Substitutions in an antibody Fv against a Chryseobacterium helix-turn-helix protein

The surface covered by this Fv consisted of an acidic and aromatic helical stretch near the target's N-terminus, a later helix bearing tyrosine, leucine and arginine, and the basic loop that follows it. The target was a helix-turn-helix domain-containing protein from Chryseobacterium.

Target sequence: MTDHEKSIYIIDMFGISAEKIAEIVGKSQSTVYDKLRQRKSNKFITDDFNKLKSYCLSSLKSISEL

Starting Fv: VH: QVQLVQSGAEVKKPGSSVKVSCKASGGTFRDYSYSWVRQAPGQGLEWMGGIVPKFDDTNYAQKFQGRVTITADESTSTAYMELSSLRSEDTAVYYCARTNIANIFSQIRVWGQGTTVTVSS VL: QSVLTQPPSVSEAPRQRVTISCSGSSSNIGSNYVNWYQQLPGKAPKLLIYYNNKRASGVSDRFSGSKSGTSASLAISGLQSEDEADYYCAAWDDSLDALVFGGGTQLTVL

Predicted complex (target, then binder):
């Protein structure tokens, strides 16, 4: 699986909004939309995937400590 | 409990246009993307194009560019597909389809019941 | 003329296993997730498999999907008469900027 495919899987499984994706990966909402739409071959890259993964794992760790 | 309910069957003459509606229920209309897929009798599925209402963005398959117009009305939660300059080979069942924003146009989660359009000379 | 190539038909006896192939290219299956749709006679299609190998809600574990390189496969084990349907693979194509489907495979259980 590519980093784009992994990113899409996380976004879908956790129901992450375009607005929240933009916050997590540090990009504009229009840039995130271009990646979601794959406009002109825009895709989520390794840095994007790592930020999405870290956000989700950190959230799950916090939940586990309740 | 998402449903896509399409308008009824149409019989059209060559050279005319048809506009099919697709009313969505369940979820917030603008948070999804909508596609149109057709199926000629005894044939396979063919993607025509789609719209993302939140971003007012459309994408048309090259084969239909110039003949298809896809629109959405957020106030009625309804997507529309209009195909112009109809020919007999446009006789098909037309499906509307819904996808999540994570997989815009490409992963169809919900299908409408289909609208039969018959183009007879 | 379909961008993705599937066998037009497959058949197998009840309780046996069948596979349906789907051949594409680097611009579609090689770069993007494969989804599978089941279309029962006279019905709209429904999502069967997504993300190459995940079953949609309510889909029996007799259905499985896989992807290797530019090809995908749908396997159905323990064949039942209600599995008789048309099956379509689909993927986004980066070059065409479009959703592409296979030509469909008619499954007969005899």
């Amino acid at each position: 699986m590519t980093d784009h495919e992994k990113s899409i899987y996380i976004i879908d499984m956790f129901g992450i909004s375009a607005e929240k994706i933009a916050e997590i990966v540090g990009k504009s909402q229009s840039t995130v939309y271009d990646k979601l739409r794959q406009r002109k071959s825009n895709k989520f890259i390794t840095d994007d995937f790592n930020k999405l993964k870290s956000y989700c794992l950190s959230s799950l760790k916090s939940i586990s400590e309740l | 409990q998402v449903q896509l309910v399409q308008s009824g069957a149409e019989v059209k003459k060559p050279g005319s246009s048809v506009k099919v509606s697709c009313k969505a229920s369940g979820g917030t209309f603008r948070d999804y993307s909508y596609s149109w897929v057709r199926q000629a009798p005894g044939q396979g599925l063919e993607w025509m194009g789609g719209i993302v209402p939140k971003f007012d963005d459309t994408n048309y398959a090259q084969k239909f560019q110039g003949r298809v117009t896809i629109t959405a009305d957020e106030s009625t939660s309804t997507a529309y597909m209009e195909l112009s300059s109809l020919r007999s080979e446009d006789t098909a069942v037309y499906y509307c389809a819904r996808t999540n924003i994570a997989n815009i146009f490409s992963q169809i989660r919900v299908w409408g019941q289909g609208t039969t359009v018959t183009v007879s000379s | 003329q379909s961008v993705l190539t599937q066998p037009p038909s497959v058949s197998e006896a009840p309780r046996q296993r069948v596979t349906i192939s789907c051949s594409g290219s680097s611009s579609n299956i090689g770069s993007n997730y494969v989804n599978w749709y089941q279309q029962l006679p006279g019905k709209a299609p429904k999502l069967l498999i997504y993300y190459n190998n995940k079953r949609a809600s309510g889909v029996s574990d007799r259905f499985s999907g896989s992807k290797s390189g530019t090809s995908a496969s749908l396997a159905i084990s323990g064949l039942q008469s209600e599995d008789e349907a048309d099956y379509y693979c689909a993927a986004w194509d980066d070059s065409l900027d479009a959703l592409v489907f296979g030509g469909g495979t008619q499954l007969t259980v005899l």

All structures and binding outcomes here came from computation, and nothing was measured. Numbering is sequential along each chain; H: and L: mark the heavy and light chains, and unprefixed residues belong to the target. Each round was compared with the template, the best design up to that point.

1. L:D97K reversed the charge of a CDR-L3 aspartate that formed a salt bridge with Arg37. Introducing it was predicted to lower binding sharply. The lysine found no steady partner, and the likely cost was trading an attraction to arginine for a like charge.

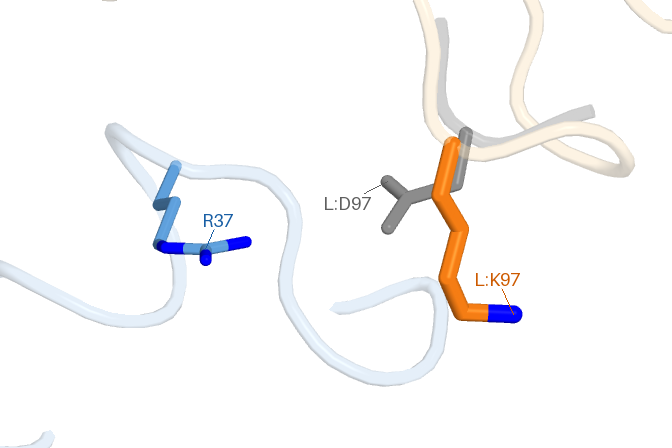
L:D97K beside Arg37, with the old side chain gray, the new one orange and target residues blue. Dashes in these pictures mark polar contacts in a single prediction; only those that persist from model to model count as bonds in the text.

2. H:N103H replaced a CDR-H3 asparagine that only grazed Ile8 and Asp12. The substitution greatly reduced predicted affinity. No reliable binding pose emerged. The ring may have been too bulky, but such slight original contacts did not explain the loss.

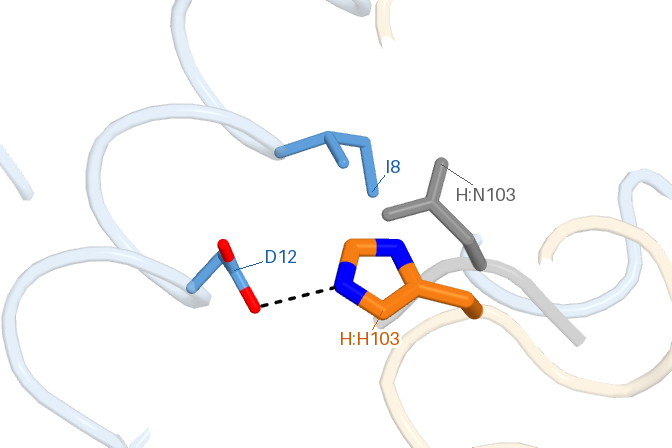
H:N103H with Ile8 and Asp12.

3. H:D57L removed a CDR-H2 aspartate that hydrogen-bonded to and packed against Tyr33 while forming salt bridges with Arg37 and Arg39. The modelled result was a large regression from the template. The Fv could not be placed confidently, probably because leucine, although similar in size, offers neither charge nor hydrogen bonding.

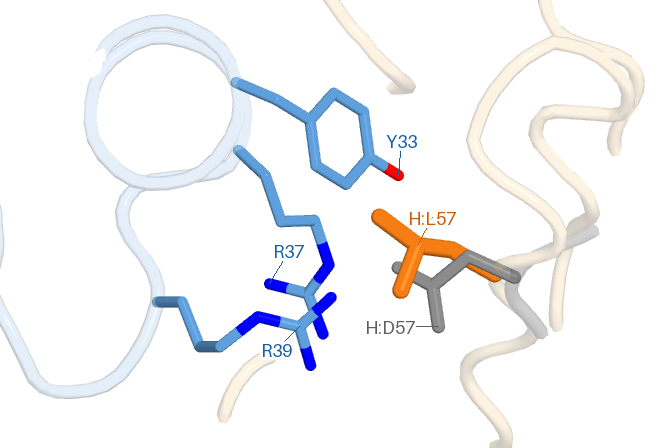
H:D57L, overlaid on the earlier pose, with Tyr33, Arg37 and Arg39.

4. H:I104S + L:D94S changed a CDR-H3 isoleucine resting on Tyr33, Leu36 and Arg37, and a CDR-L3 aspartate paired with Lys43. Introducing both was expected to weaken binding greatly. H:Ser104 hydrogen-bonded to the Leu36 backbone and still met Arg37 but no longer Tyr33, while L:Ser94 just brushed Gln38. Lost hydrophobic packing, the lost salt bridge or both could have been responsible.

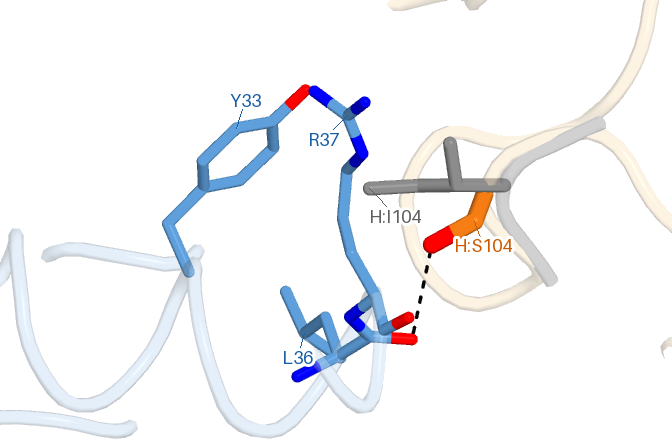
H:I104S with Tyr33, Leu36 and Arg37.

5. L:Y33K replaced a CDR-L1 tyrosine that lay against Met1 and Glu5 and hydrogen-bonded to the Glu5 backbone. The substitution reduced predicted affinity. Lysine made a salt bridge with Glu5, but the Met1 contact and backbone bond disappeared, as did the L:Lys67–Glu5 and L:Asp94–Lys43 salt bridges. The new charge pair apparently could not repay those losses.

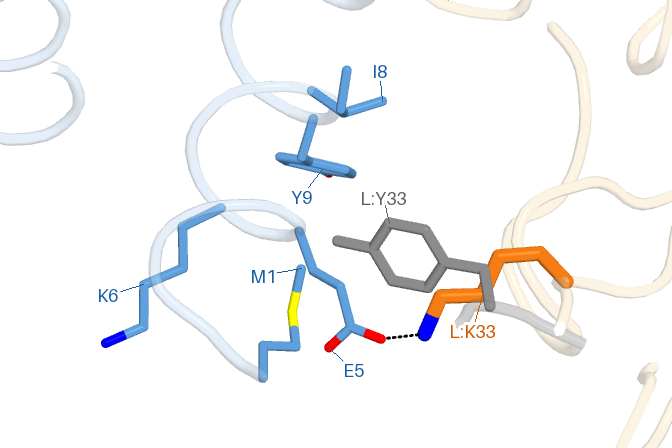
L:Y33K with Met1, Glu5 and neighboring residues.

6. H:F105S took away a CDR-H3 ring that packed on Arg37. In the prediction, this was a step back from the template. Serine barely reached Leu36 and Gln38, and the pose shifted, separating H:Asp57 from Tyr33 and bringing it near the like-charged Asp34. The ring may have helped set the Fv's orientation.

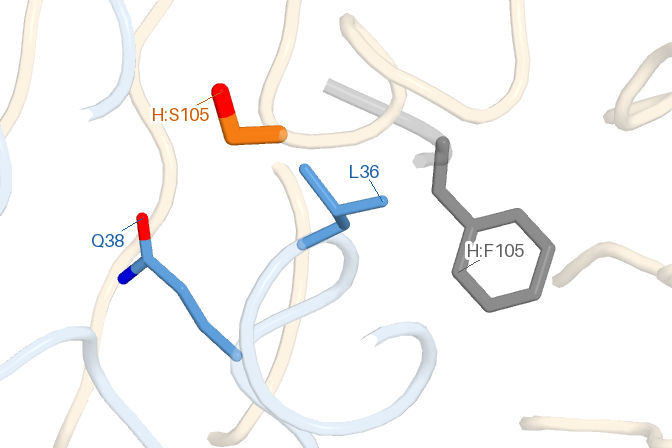
H:F105S with Leu36 and Gln38.

7. H:F105A + L:Y33M altered both the ring on Arg37 and the tyrosine on Met1 and Glu5. Introducing the pair lowered computed binding. Alanine made no lasting contact, and methionine packed on Glu5 and Ile8 without the backbone bond. The pose again shifted and H:Asp57 again left Tyr33, consistent with an orienting role for H:Phe105, though either substitution could have contributed.

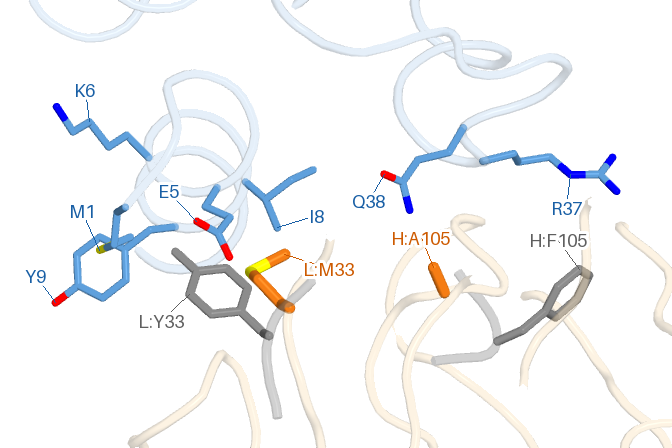
L:Y33M + H:F105A with Met1, Glu5, Ile8, Arg37 and nearby residues.

8. L:Y51W enlarged a CDR-L2 tyrosine that packed on Ile8, Tyr9 and Asp12 and hydrogen-bonded to Asp12. The substitution cut predicted affinity severely. The model gave no dependable pose, suggesting that aromatic character alone was insufficient and that tyrosine's shape or hydroxyl mattered.

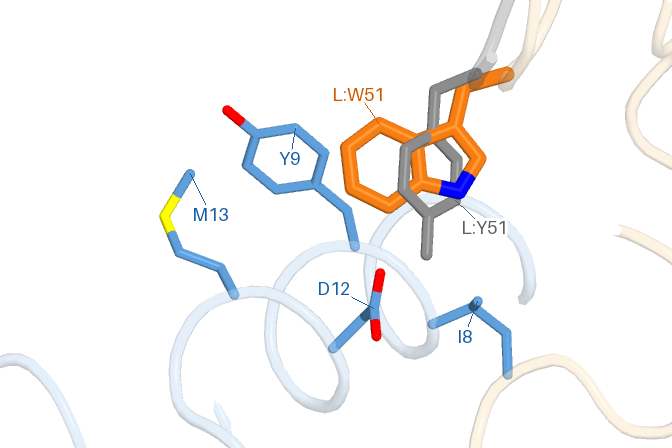
L:Y51W with Ile8, Tyr9, Asp12 and Met13.

9. H:I104A shortened the isoleucine on Tyr33, Leu36 and Arg37. The computed outcome fell far below the template. Alanine retained only Arg37, and although H:Ile101 now reached Tyr33, H:Val52 and H:Asp57 stopped packing on it. The isoleucine seemed to support the surrounding interface, so its loss might alone have explained round 4.

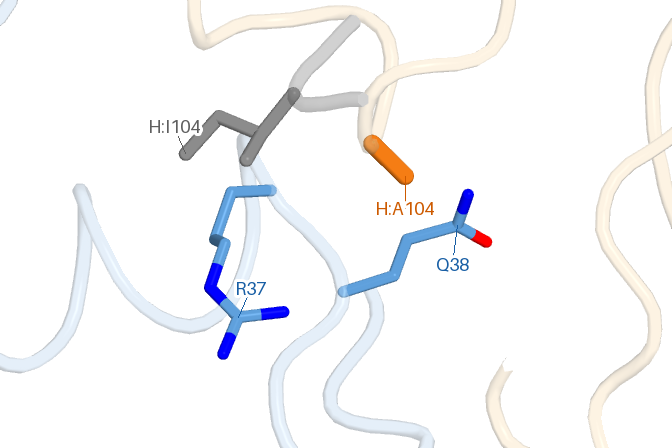
H:I104A with Arg37 and Gln38.

10. H:F55W enlarged a CDR-H2 phenylalanine that rested on Tyr33. Introducing it was predicted to raise binding. Tryptophan kept Tyr33 and extended to Gln29 and Ser30, probably helping by covering more of that helix. This variant became the template.

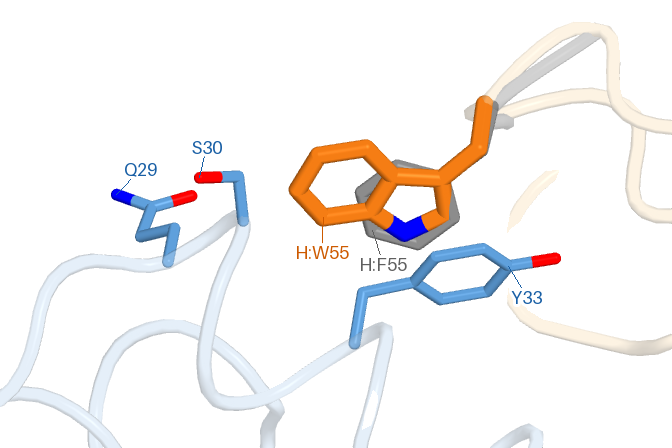
H:F55W with Gln29, Ser30 and Tyr33.

11. H:N100K + L:D94R changed a CDR-H3 asparagine that by now only skimmed Asp12, and the aspartate paired with Lys43. The substitutions enhanced predicted affinity. H:Lys100 formed a salt bridge with Asp12. L:Arg94 gave up Lys43 but packed on Gln38 and hydrogen-bonded to it and to the Asn42 backbone, while L:Asn32 also gained a bond to Gln38. Both long, basic side chains plausibly helped, but neither was tested alone. Both were carried into the template alongside H:Trp55.

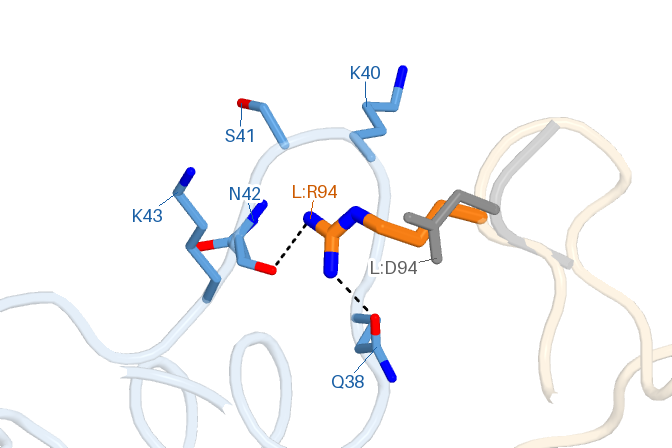
L:D94R with Gln38, Asn42, Lys43 and the intervening loop.

12. H:A102D put an acid in place of a CDR-H3 alanine that packed on Asp12. The prediction marked a regression from the template. The aspartate touched Ile11 as well as Asp12, but repulsion from Asp12 probably outweighed the added packing.

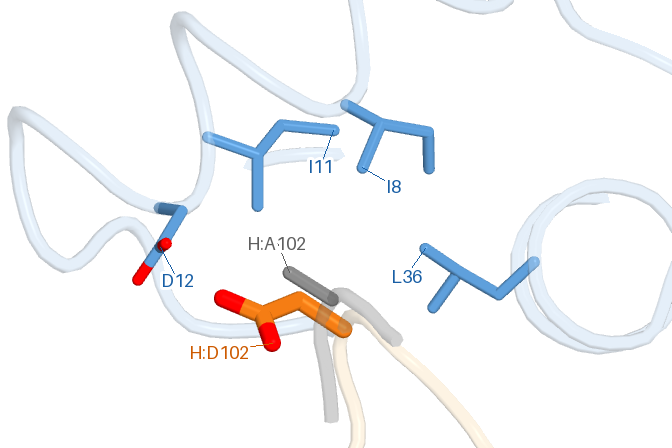
H:A102D with Ile8, Ile11, Asp12 and Leu36.

13. H:D57Q neutralized and lengthened the aspartate that engaged Tyr33, Arg37 and Arg39. Introducing it was expected to lower binding steeply. Glutamine still packed on Tyr33 but lost the hydrogen bond and salt bridges, and H:Asn59 and H:Phe105 came off Arg37. Together with round 3, this suggested a need for the short acidic side chain, beyond mere polarity.

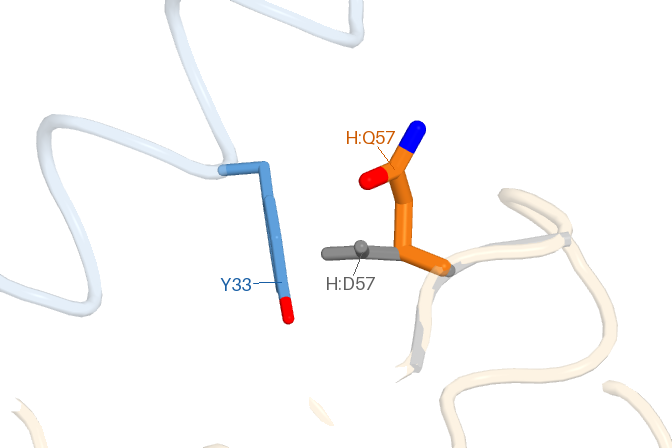
H:D57Q with Tyr33.

14. H:I104L + L:Y51S replaced the isoleucine on Tyr33, Leu36 and Arg37, and the tyrosine that packed on Tyr9 and hydrogen-bonded to Asp12. The substitutions greatly reduced modelled affinity. No trustworthy pose remained. Leucine branches differently and serine lacks tyrosine's reach, but their effects could not be separated.

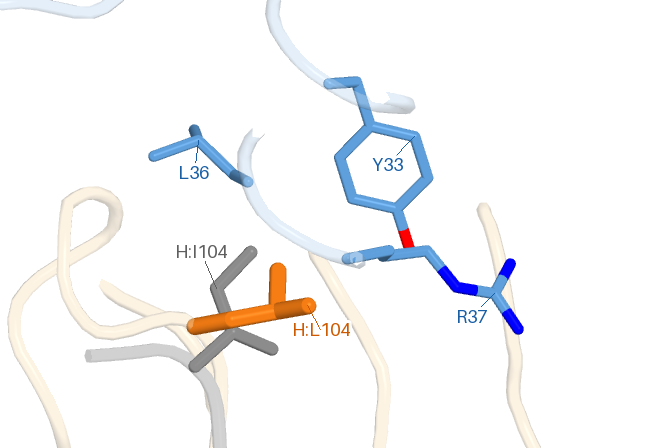
H:I104L with Tyr33, Leu36 and Arg37.

15. H:W55F + L:Y33L undid the tryptophan on Gln29, Ser30 and Tyr33 and replaced the tyrosine on Met1 and Glu5. The pair was computed to bind less well than the template. Phenylalanine touched Ala18 and Tyr33 but not Gln29 or Ser30, and leucine kept only packing on Glu5. Rounds 5 and 10 suggested that both changes cost something.

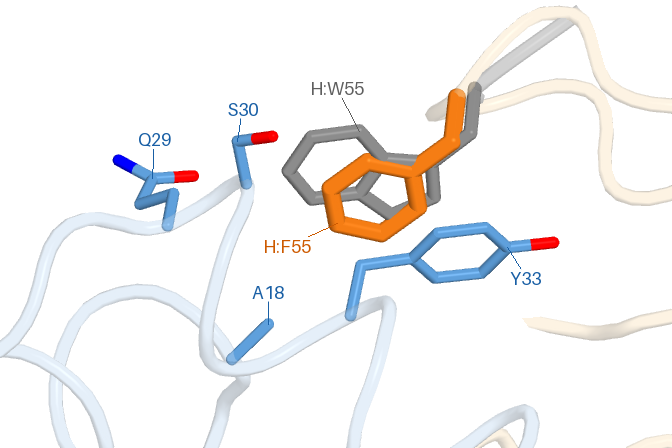
H:W55F with Ala18, Gln29, Ser30 and Tyr33.

16. H:I104L + L:N32M combined the change of isoleucine on Tyr33, Leu36 and Arg37 with removal of the CDR-L1 asparagine bonded to Gln38. Introducing them lowered predicted binding drastically. The pose was again unresolved. Leucine was shared with round 14, which cast suspicion on its shape, although losing the Gln38 bond could also have mattered.

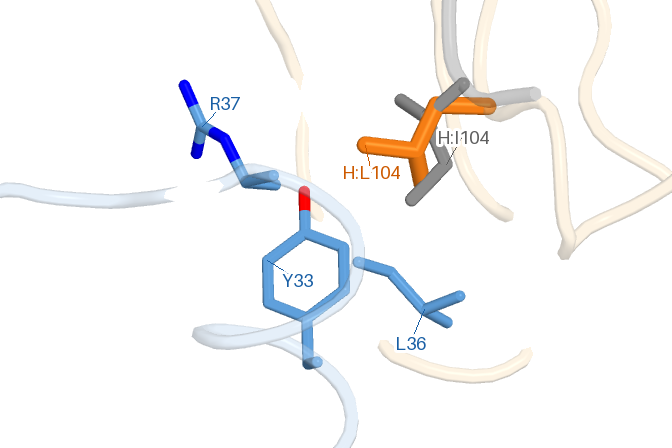
H:I104L shown against Tyr33, Leu36 and Arg37.

17. L:Y51K + L:K54S replaced the CDR-L2 tyrosine on Tyr9 and Asp12 and a lysine that packed on Tyr9. The substitutions reduced expected affinity by a wide margin. No convincing pose was found. A lysine might have paired with Asp12, but that possibility apparently did not compensate for changing both residues that rested on Tyr9.

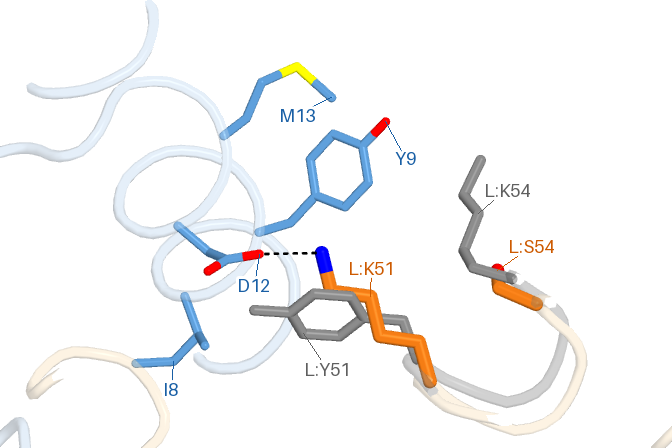
L:Y51K + L:K54S with Ile8, Tyr9, Asp12 and Met13.

The best design overall came from round 11 and carried H:F55W + H:N100K + L:D94R. It had a confidently modelled interface and was predicted to bind far better than the starting Fv.

Final Fv: VH: QVQLVQSGAEVKKPGSSVKVSCKASGGTFRDYSYSWVRQAPGQGLEWMGGIVPKWDDTNYAQKFQGRVTITADESTSTAYMELSSLRSEDTAVYYCARTKIANIFSQIRVWGQGTTVTVSS VL: QSVLTQPPSVSEAPRQRVTISCSGSSSNIGSNYVNWYQQLPGKAPKLLIYYNNKRASGVSDRFSGSKSGTSASLAISGLQSEDEADYYCAAWDRSLDALVFGGGTQLTVL

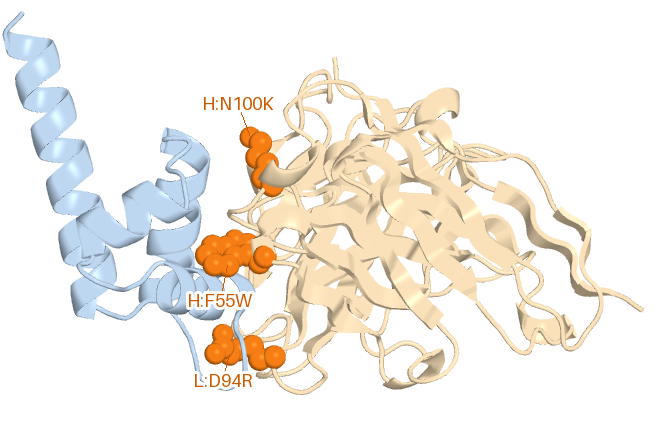
The final complex, with the target pale blue, the binder pale orange and side chains that differ from the start as orange spheres.

Around Tyr33, Leu36 and Arg37, the predictions favored close packing ringed by acids: isoleucine at H:104, phenylalanine at H:105, and aspartates at H:57 and L:97 for the target's arginines. A broad tryptophan at H:55 extended that coverage to Gln29 and Ser30.

Around Asp12, they favored positive charge from H:Lys100 and H:Arg109, a small neutral residue at H:102, and asparagine over histidine at H:103. Tyrosines at L:33 and L:51 supplied both packing and hydrogen bonds at the target's N-terminal end. L:Arg94 suited the Gln38–Asn42 loop, though its support came only jointly with H:Lys100.

The predictions argued against adding an acid beside Asp12, removing the acids facing Arg37, shrinking H:Ile104 or H:Phe105, and replacing either light-chain tyrosine. Even conservative-looking swaps called for caution, including tryptophan at L:51 and, less certainly, leucine at H:104.